# A nanobody against Verrucomicrobiae Cas2, substitution by substitution

The target is the CRISPR-associated endoribonuclease Cas2 from Verrucomicrobiae, and the binder is a 123-residue nanobody. All structures and effects described here come from computation rather than experiment.

Target sequence: MLYLITYDVPSTKAGDRRRARLAKHLEGLALRVQFSVFEMEAPPERLPGILANLEPLLDAKEDSLRIYPLCGACAGRAIHLGRKALYEHGPLLWW

Starting design: QVQLQESGGGLVQAGGSLRLSCAASGRGFRIYAMGWFRQAPGKEREFVTAIDWFDGSTNYADSVKGRFTISRDNAKNTAYLQMNSLKPEDTAVYYCAGVVIDEDRGGELTLYWGQGTQVTVSS

In silico complex, binder last:
């Protein structure tokens, strides 16, 4: 199952640290496709564990993280405008 | 908006069995996955098991494989944890966790926690 993960963390000193830790954690689980957007492939039964590990990295009052499940056919129909995504054919193509 | 309620905890002798239940209630949601975590005194909360709500695929921690079985009843929005061959090290507060799709909010996945139920295994 493919998931789109996106998050929004305030641009404050504490928020910047949380955002950095969150991004580093997600880079171990998923492909970073934009600054705050990741694509993750995982079976649904692993998701409670994955989410339980993400939850402590967020400030419940300040931060937002959303996960959308994507069907395989839907993921293959993504529209790319502007700079072409670096993740299409390799691990960790983001610089 | 969604509430998870555990039941079935208690005191049991080593080698015995217990069955936990977790019922999800609320409005405008679909269960995506449910699972169980546990926390023993002085230890971090640990993953026990989870089930894919759609196809029933399961994931188990190594420490419980072969002894614990997760199942679901889609009609009742309820997950069950059958715990067999219980050991004193299984003593913990067991927490239900649900990953839920909120259909009124664009299909976002949200993690919900139950209140926990105590399981005590005496030697």
């Amino acid at each position: 199952m493919l998931y789109l993960i996106t998050y929004d963390v305030p641009s404050t000193k504490a928020g910047d640290r949380r955002r950095a830790r969150l991004a580093k954690h997600l880079e171990g689980l998923a492909l970073r496709v934009q600054f705050s957007v990741f694509e993750m492939e995982a079976p649904p039964e692993r998701l409670p564990g994955i989410l339980a590990n993400l939850e402590p990295l967020l400030d419940a009052k300040e931060d937002s993280l959303r996960i959308y499940p994507l069907c395989g056919a839907c993921a293959g129909r993504a529209i790319h405008l502007g700079r072409k995504a670096l993740y299409e054919h390799g691990p960790l193509l983001w610089w | 908006q969604v509430q998870l309620q555990e039941s079935g905890g208690g005191l049991v002798q080593a080698g015995g069995s217990l069955r936990l239940s977790c019922a999800a209630s609320g409005r405008g949601f679909r269960i995506y996955a449910m699972g169980w975590f546990r926390q023993a005194p002085g230890k971090e909360r640990e993953f026990v098991t989870a089930i894919d709500w759609f196809d029933g695929s399961t994931n188990y921690a190594d420490s419980v494989k072969g002894r614990f079985t997760i199942s679901r009843d889609n009609a009742k929005n309820t997950a069950y944890l059958q715990m067999n061959s219980l050991k004193p090290e299984d003593t913990a507060v067991y927490y239900c966790a649900g990953v839920v799709i909120d259909e009124d909010r664009g299909g976002e996945l949200t993690l919900y926690w139950g209140q926990g139920t105590q399981v005590t295994v005496s030697s």

Numbering runs sequentially along each chain, without an antibody scheme. The nanobody covers a helical stretch of Cas2, from P44 to E55, and the neighboring strands. Binder A33, F37, A50 and V99 gather around target P48, while CDR2 faces target P44 and E45. Binder Y32 hydrogen-bonds to target Y3, and framework W113 to target E55. CDR3 runs alongside the target strand from R66 to P69.

## 1. S57G and E108R

This mutant combines S57G and E108R, and it is predicted to bind more loosely than the starting design. Binder S57, in CDR2, only grazes target E45, whereas E108, in CDR3, lies against target R66 and Y68 and forms a salt bridge with R66. The mutant cannot be placed reliably, and this comparison cannot divide the loss between the substitutions.

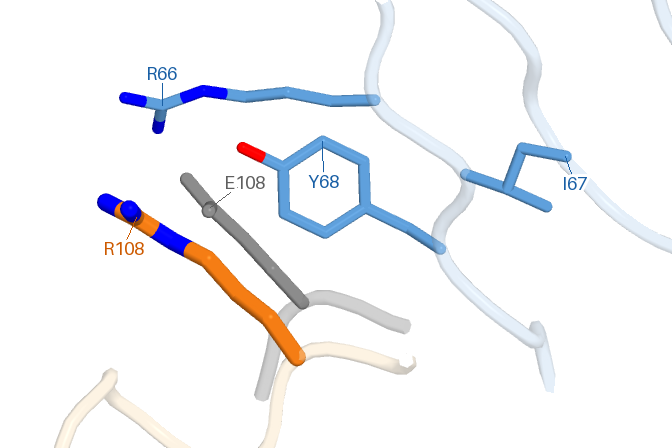
E108R beside target R66, I67 and Y68, with the old side chain gray, the new one orange and target residues blue. Here and below, any dashes link polar atoms that lie close in one sampled model; the text counts only contacts that most of the models share.

## 2. E108R

Judged against the running best, still the starting design, E108R alone confers diminished predicted binding. Again the placement is uncertain. Arginine puts a long, positive side chain beside target R66, so repulsion or crowding is a likely cause. This substitution could account for the previous loss without S57G.

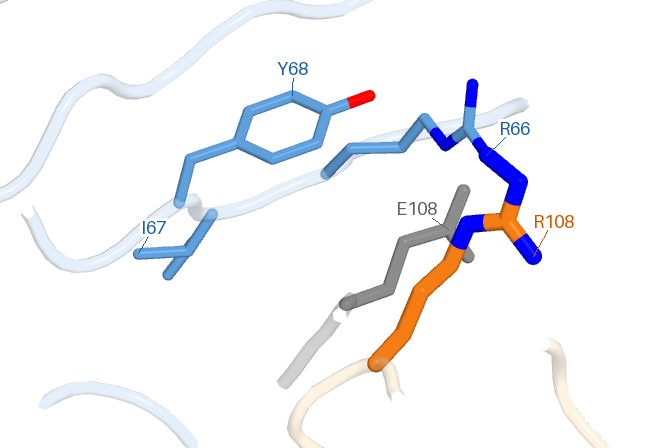
E108R with target R66, I67 and Y68.

## 3. S57T

Predicted affinity following S57T turns out about the same. Threonine adds a methyl group and rests against target E45, which serine scarcely reaches. That peripheral contact seems to be worth little, and the binder keeps S57.

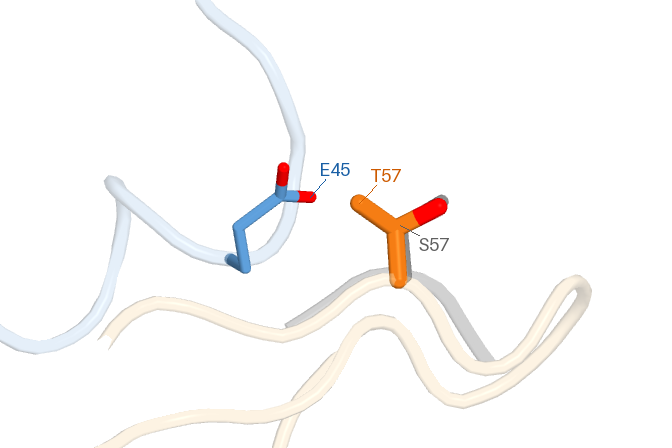
S57T next to target E45.

## 4. I51K and L111E

Introducing I51K and L111E into the binder lowers its predicted affinity. Binder I51, in CDR2, only brushes target E45, while L111, in CDR3, makes a hydrophobic contact with target L51. No dependable pose emerges. Both substitutions trade a nonpolar side chain for a charge, and either could be responsible.

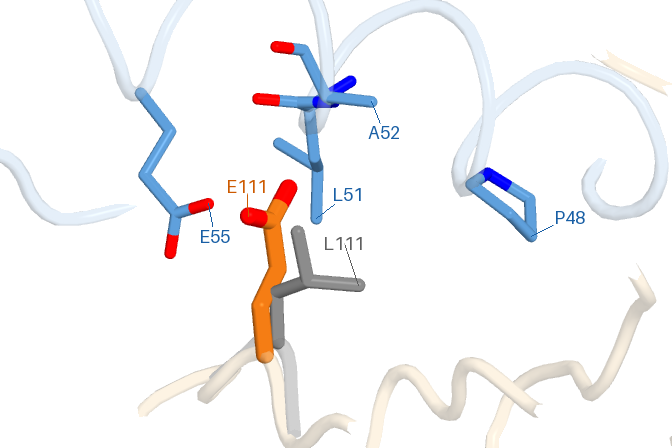
L111E laid onto the earlier pose, with target P48, L51, A52 and E55.

## 5. A33M

With A33M, the nanobody is predicted to be a far looser binder than the running best. Binder A33, in CDR1, sits against the ring of target P48, and the methionine mutant has no well-defined position. The helix probably comes too close here to admit a longer side chain.

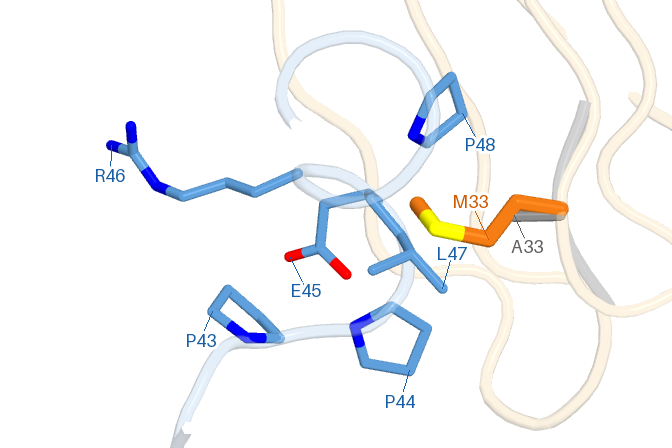
A33M laid onto the earlier pose, with target residues P43 to P48.

## 6. D52F

Against the running best, D52F confers greatly diminished predicted binding. Binder D52, in CDR2, touches target P44 and lies near the like charge of target E45. Phenylalanine removes that charge, yet the model no longer settles on a pose. The ring is presumably too bulky for this end of the helix.

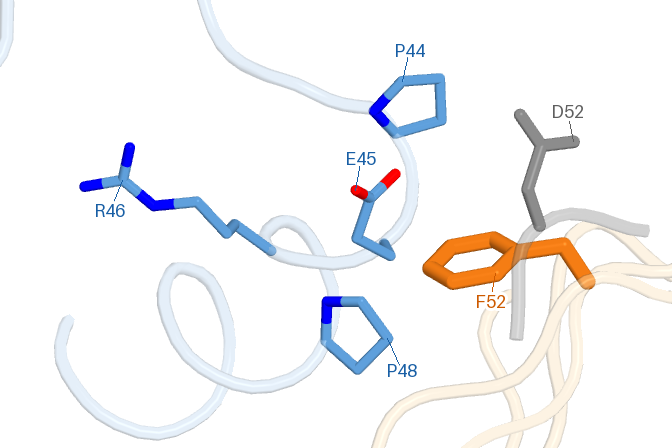
D52F with target P44, E45, R46 and P48.

## 7. D52W

Computed affinity following D52W turns out far lower. Tryptophan brings a still larger ring to where aspartate meets target P44, and the complex is again poorly defined. Both aromatics point to a shortage of room.

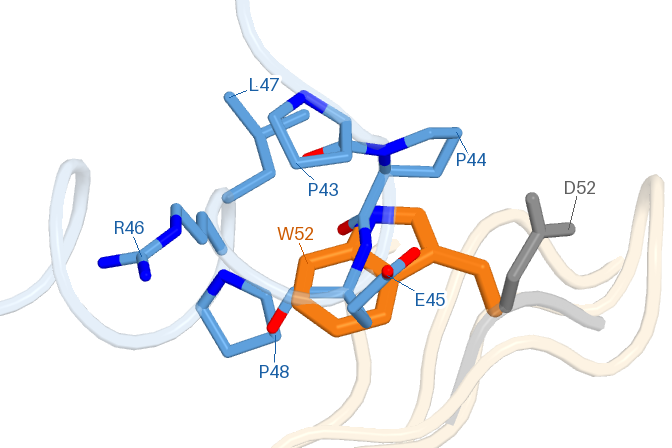
D52W laid onto the earlier pose, with target residues P43 to P48.

## 8. L111Q

Introducing L111Q lowers the binder's predicted affinity. Glutamine offers a polar amide where leucine presents a hydrocarbon surface to target L51, and no trustworthy pose results. Since glutamine is neutral, losing hydrophobic character here appears costly even without an added charge.

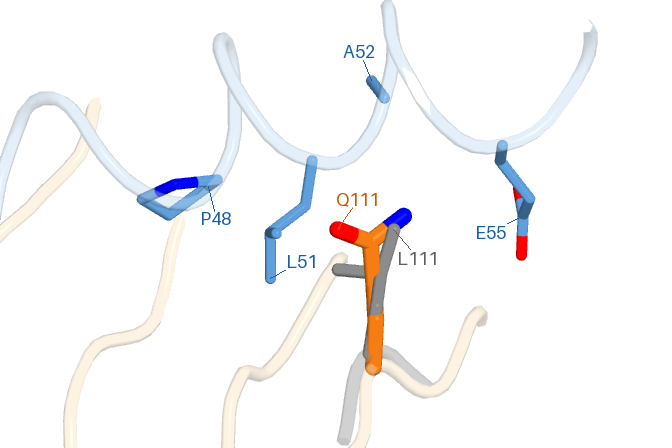
L111Q laid onto the earlier pose, with target P48, L51, A52 and E55.

## 9. N59P

The N59P mutant is predicted to be a much looser binder than the running best. Binder N59, in CDR2, lies against target E45, and with proline the docking becomes uncertain. That contact hardly explains so large a loss. Proline lacks a backbone NH and restricts the chain, so it may distort the nanobody's own strand.

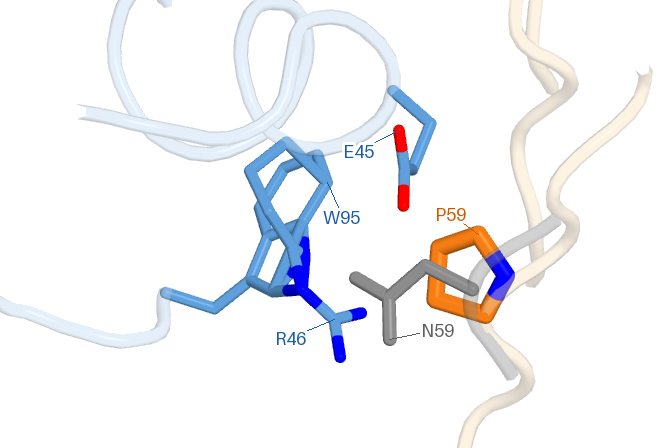
N59P with target E45, R46 and W95.

## 10. L109A

Compared with the running best, L109A confers much weaker predicted binding. Binder L109, in CDR3, nestles against target Y3 and P69, and its backbone hydrogen-bonds to that of target I67. The mutant cannot be positioned with confidence. Alanine could make the same backbone bond, so the missing hydrophobic bulk is the likelier cause.

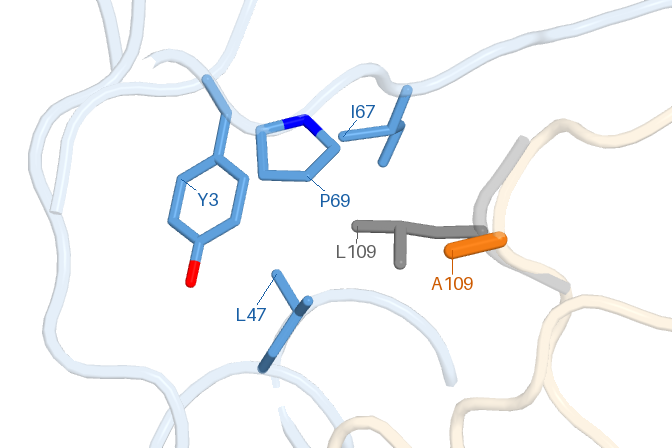
L109A laid onto the earlier pose, with target Y3, L47, I67 and P69.

## 11. A33L

Predicted affinity following A33L turns out far lower. Like methionine, leucine replaces the methyl group facing target P48 and leaves the pose unresolved. Both are hydrophobic, which suggests that size is the difficulty.

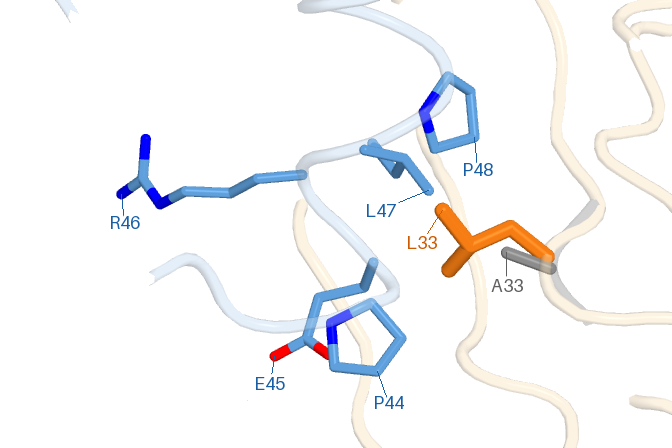
A33L laid onto the earlier pose, with target residues P44 to P48.

## 12. L111S

Introducing L111S sharply lowers the computed affinity. Serine is polar and probably too short to cover target L51 as leucine does, and no reliable complex is found. The loss exceeds that with glutamine, suggesting that reach matters here as well as hydrophobicity.

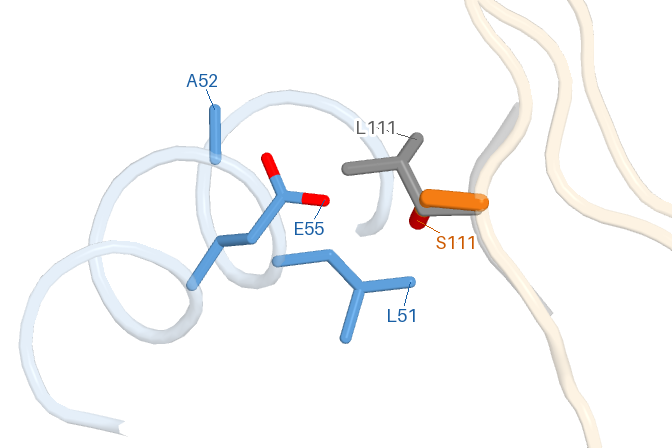
L111S laid onto the earlier pose, with target L51, A52 and E55.

## 13. E108G

With E108G, the nanobody is predicted to be a far tighter binder, and this mutant becomes the running best. The salt bridge to target R66 disappears, and glycine only skims target R66, I67 and Y68. Meanwhile binder R105 gains a backbone hydrogen bond to target R66. Removing the long side chain may let CDR3 settle better along the strand, outweighing the lost ion pair. That reading also fits the poor result with arginine.

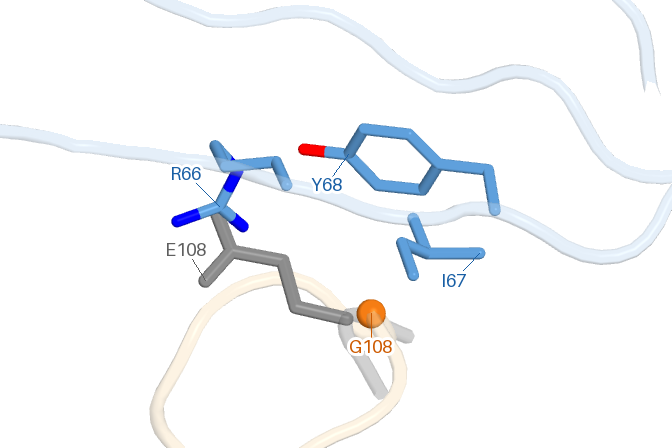
E108G with target R66, I67 and Y68.

## 14. I101V and G108A

Judged against the running best, I101V and G108A together confer improved predicted binding, and both are carried forward. In CDR3, V101 now meets target P69, where isoleucine has no steady contact. Binder A108 rests against target R66 and Y68, regaining contact while staying small. Elsewhere, binder F54 picks up target M1, and binder L111 reaches target A52. The interface seems to fit more snugly, though neither substitution can be credited alone.

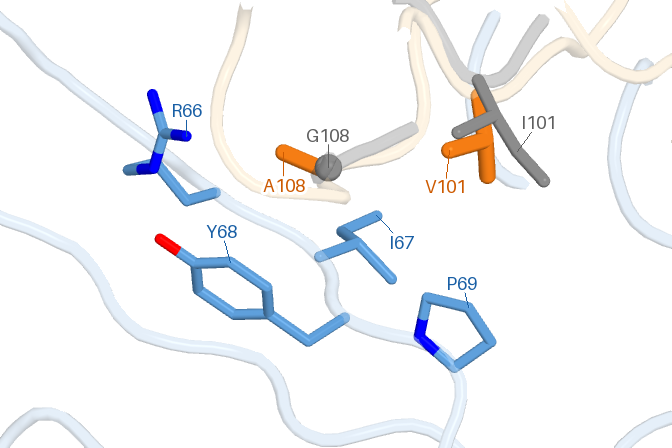
G108A and I101V with target R66, I67, Y68 and P69.

## 15. D52S

Predicted affinity following D52S turns out higher, making this the running best. In the preceding design, aspartate touches both target P44 and E45. Serine keeps those contacts and drops the negative charge, probably easing repulsion without the bulk of the aromatics. The relief may be partial, because binder D55 now lies near target E45.

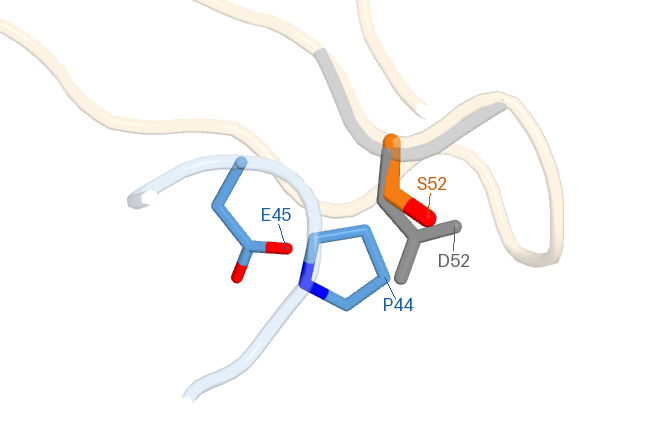
D52S with target P44 and E45.

## 16. V99L

Introducing V99L greatly lowers the predicted affinity. Binder V99, in CDR3, fits against target L47, P48 and L51, but leucine retains only L47. Its neighbors also change: binder Y32 loses target L47, binder A50 loses target P48, and binder L111 exchanges target A52 for P48. One extra carbon and a different branch point appear enough to unseat the helix.

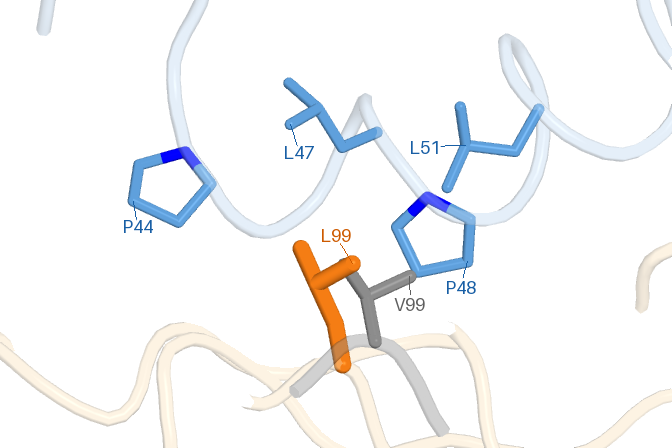
V99L with target P44, L47, P48 and L51.

## 17. V99W

The V99W mutant is predicted to be a far looser binder than the running best. Tryptophan is much larger than the valine tucked against target L47, P48 and L51, and the model finds no convincing placement. As with leucine, the site is probably overfilled.

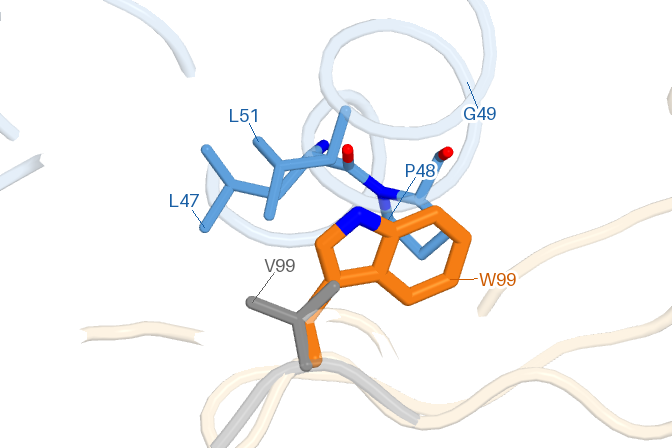
V99W laid onto the earlier pose, with target L47, P48, G49 and L51.

## The final design

The best design overall is mutant 15, which carries D52S, I101V and E108A relative to the start. It is predicted to bind far better than the starting design, with a confidently modelled interface.

Final design: QVQLQESGGGLVQAGGSLRLSCAASGRGFRIYAMGWFRQAPGKEREFVTAISWFDGSTNYADSVKGRFTISRDNAKNTAYLQMNSLKPEDTAVYYCAGVVVDEDRGGALTLYWGQGTQVTVSS

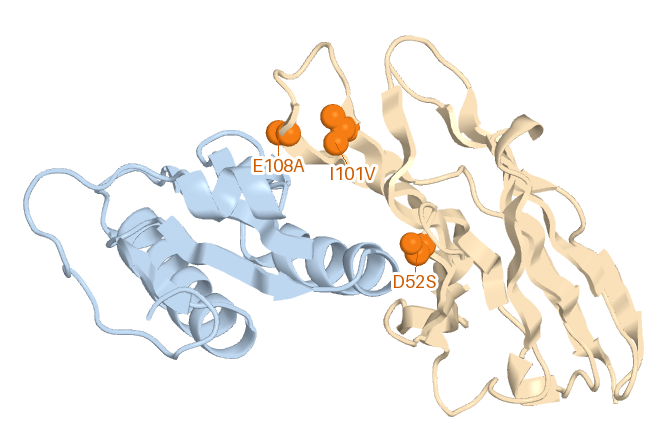
The final complex, with the target pale blue, the binder pale orange and side chains that differ from the start as orange spheres.

## What this target wants

The predictions favor a close hydrophobic fit around the target helix. Binder A33 and V99 face target P48 and should stay compact, since every enlargement tried is strongly disfavored. Leucine suits binder position 109, against target Y3, L47, I67 and P69, and position 111, against target L51, A52 and E55. Shortening the former or making the latter polar weakens predicted binding. Binder Y32, F37, A50, F54 and W113 also line the interface but are untested.

At the edges, the predictions favor small, uncharged side chains: serine at binder position 52, beside target P44 and E45, and glycine or alanine at 108, the latter tested with V101. Backbone hydrogen bonds to target R66 and I67 tie CDR3 to the strand, while the original salt bridge appears dispensable. Binder position 57 accepts serine or threonine. The computed results argue against aromatics at binder position 52, proline at 59 and arginine at 108.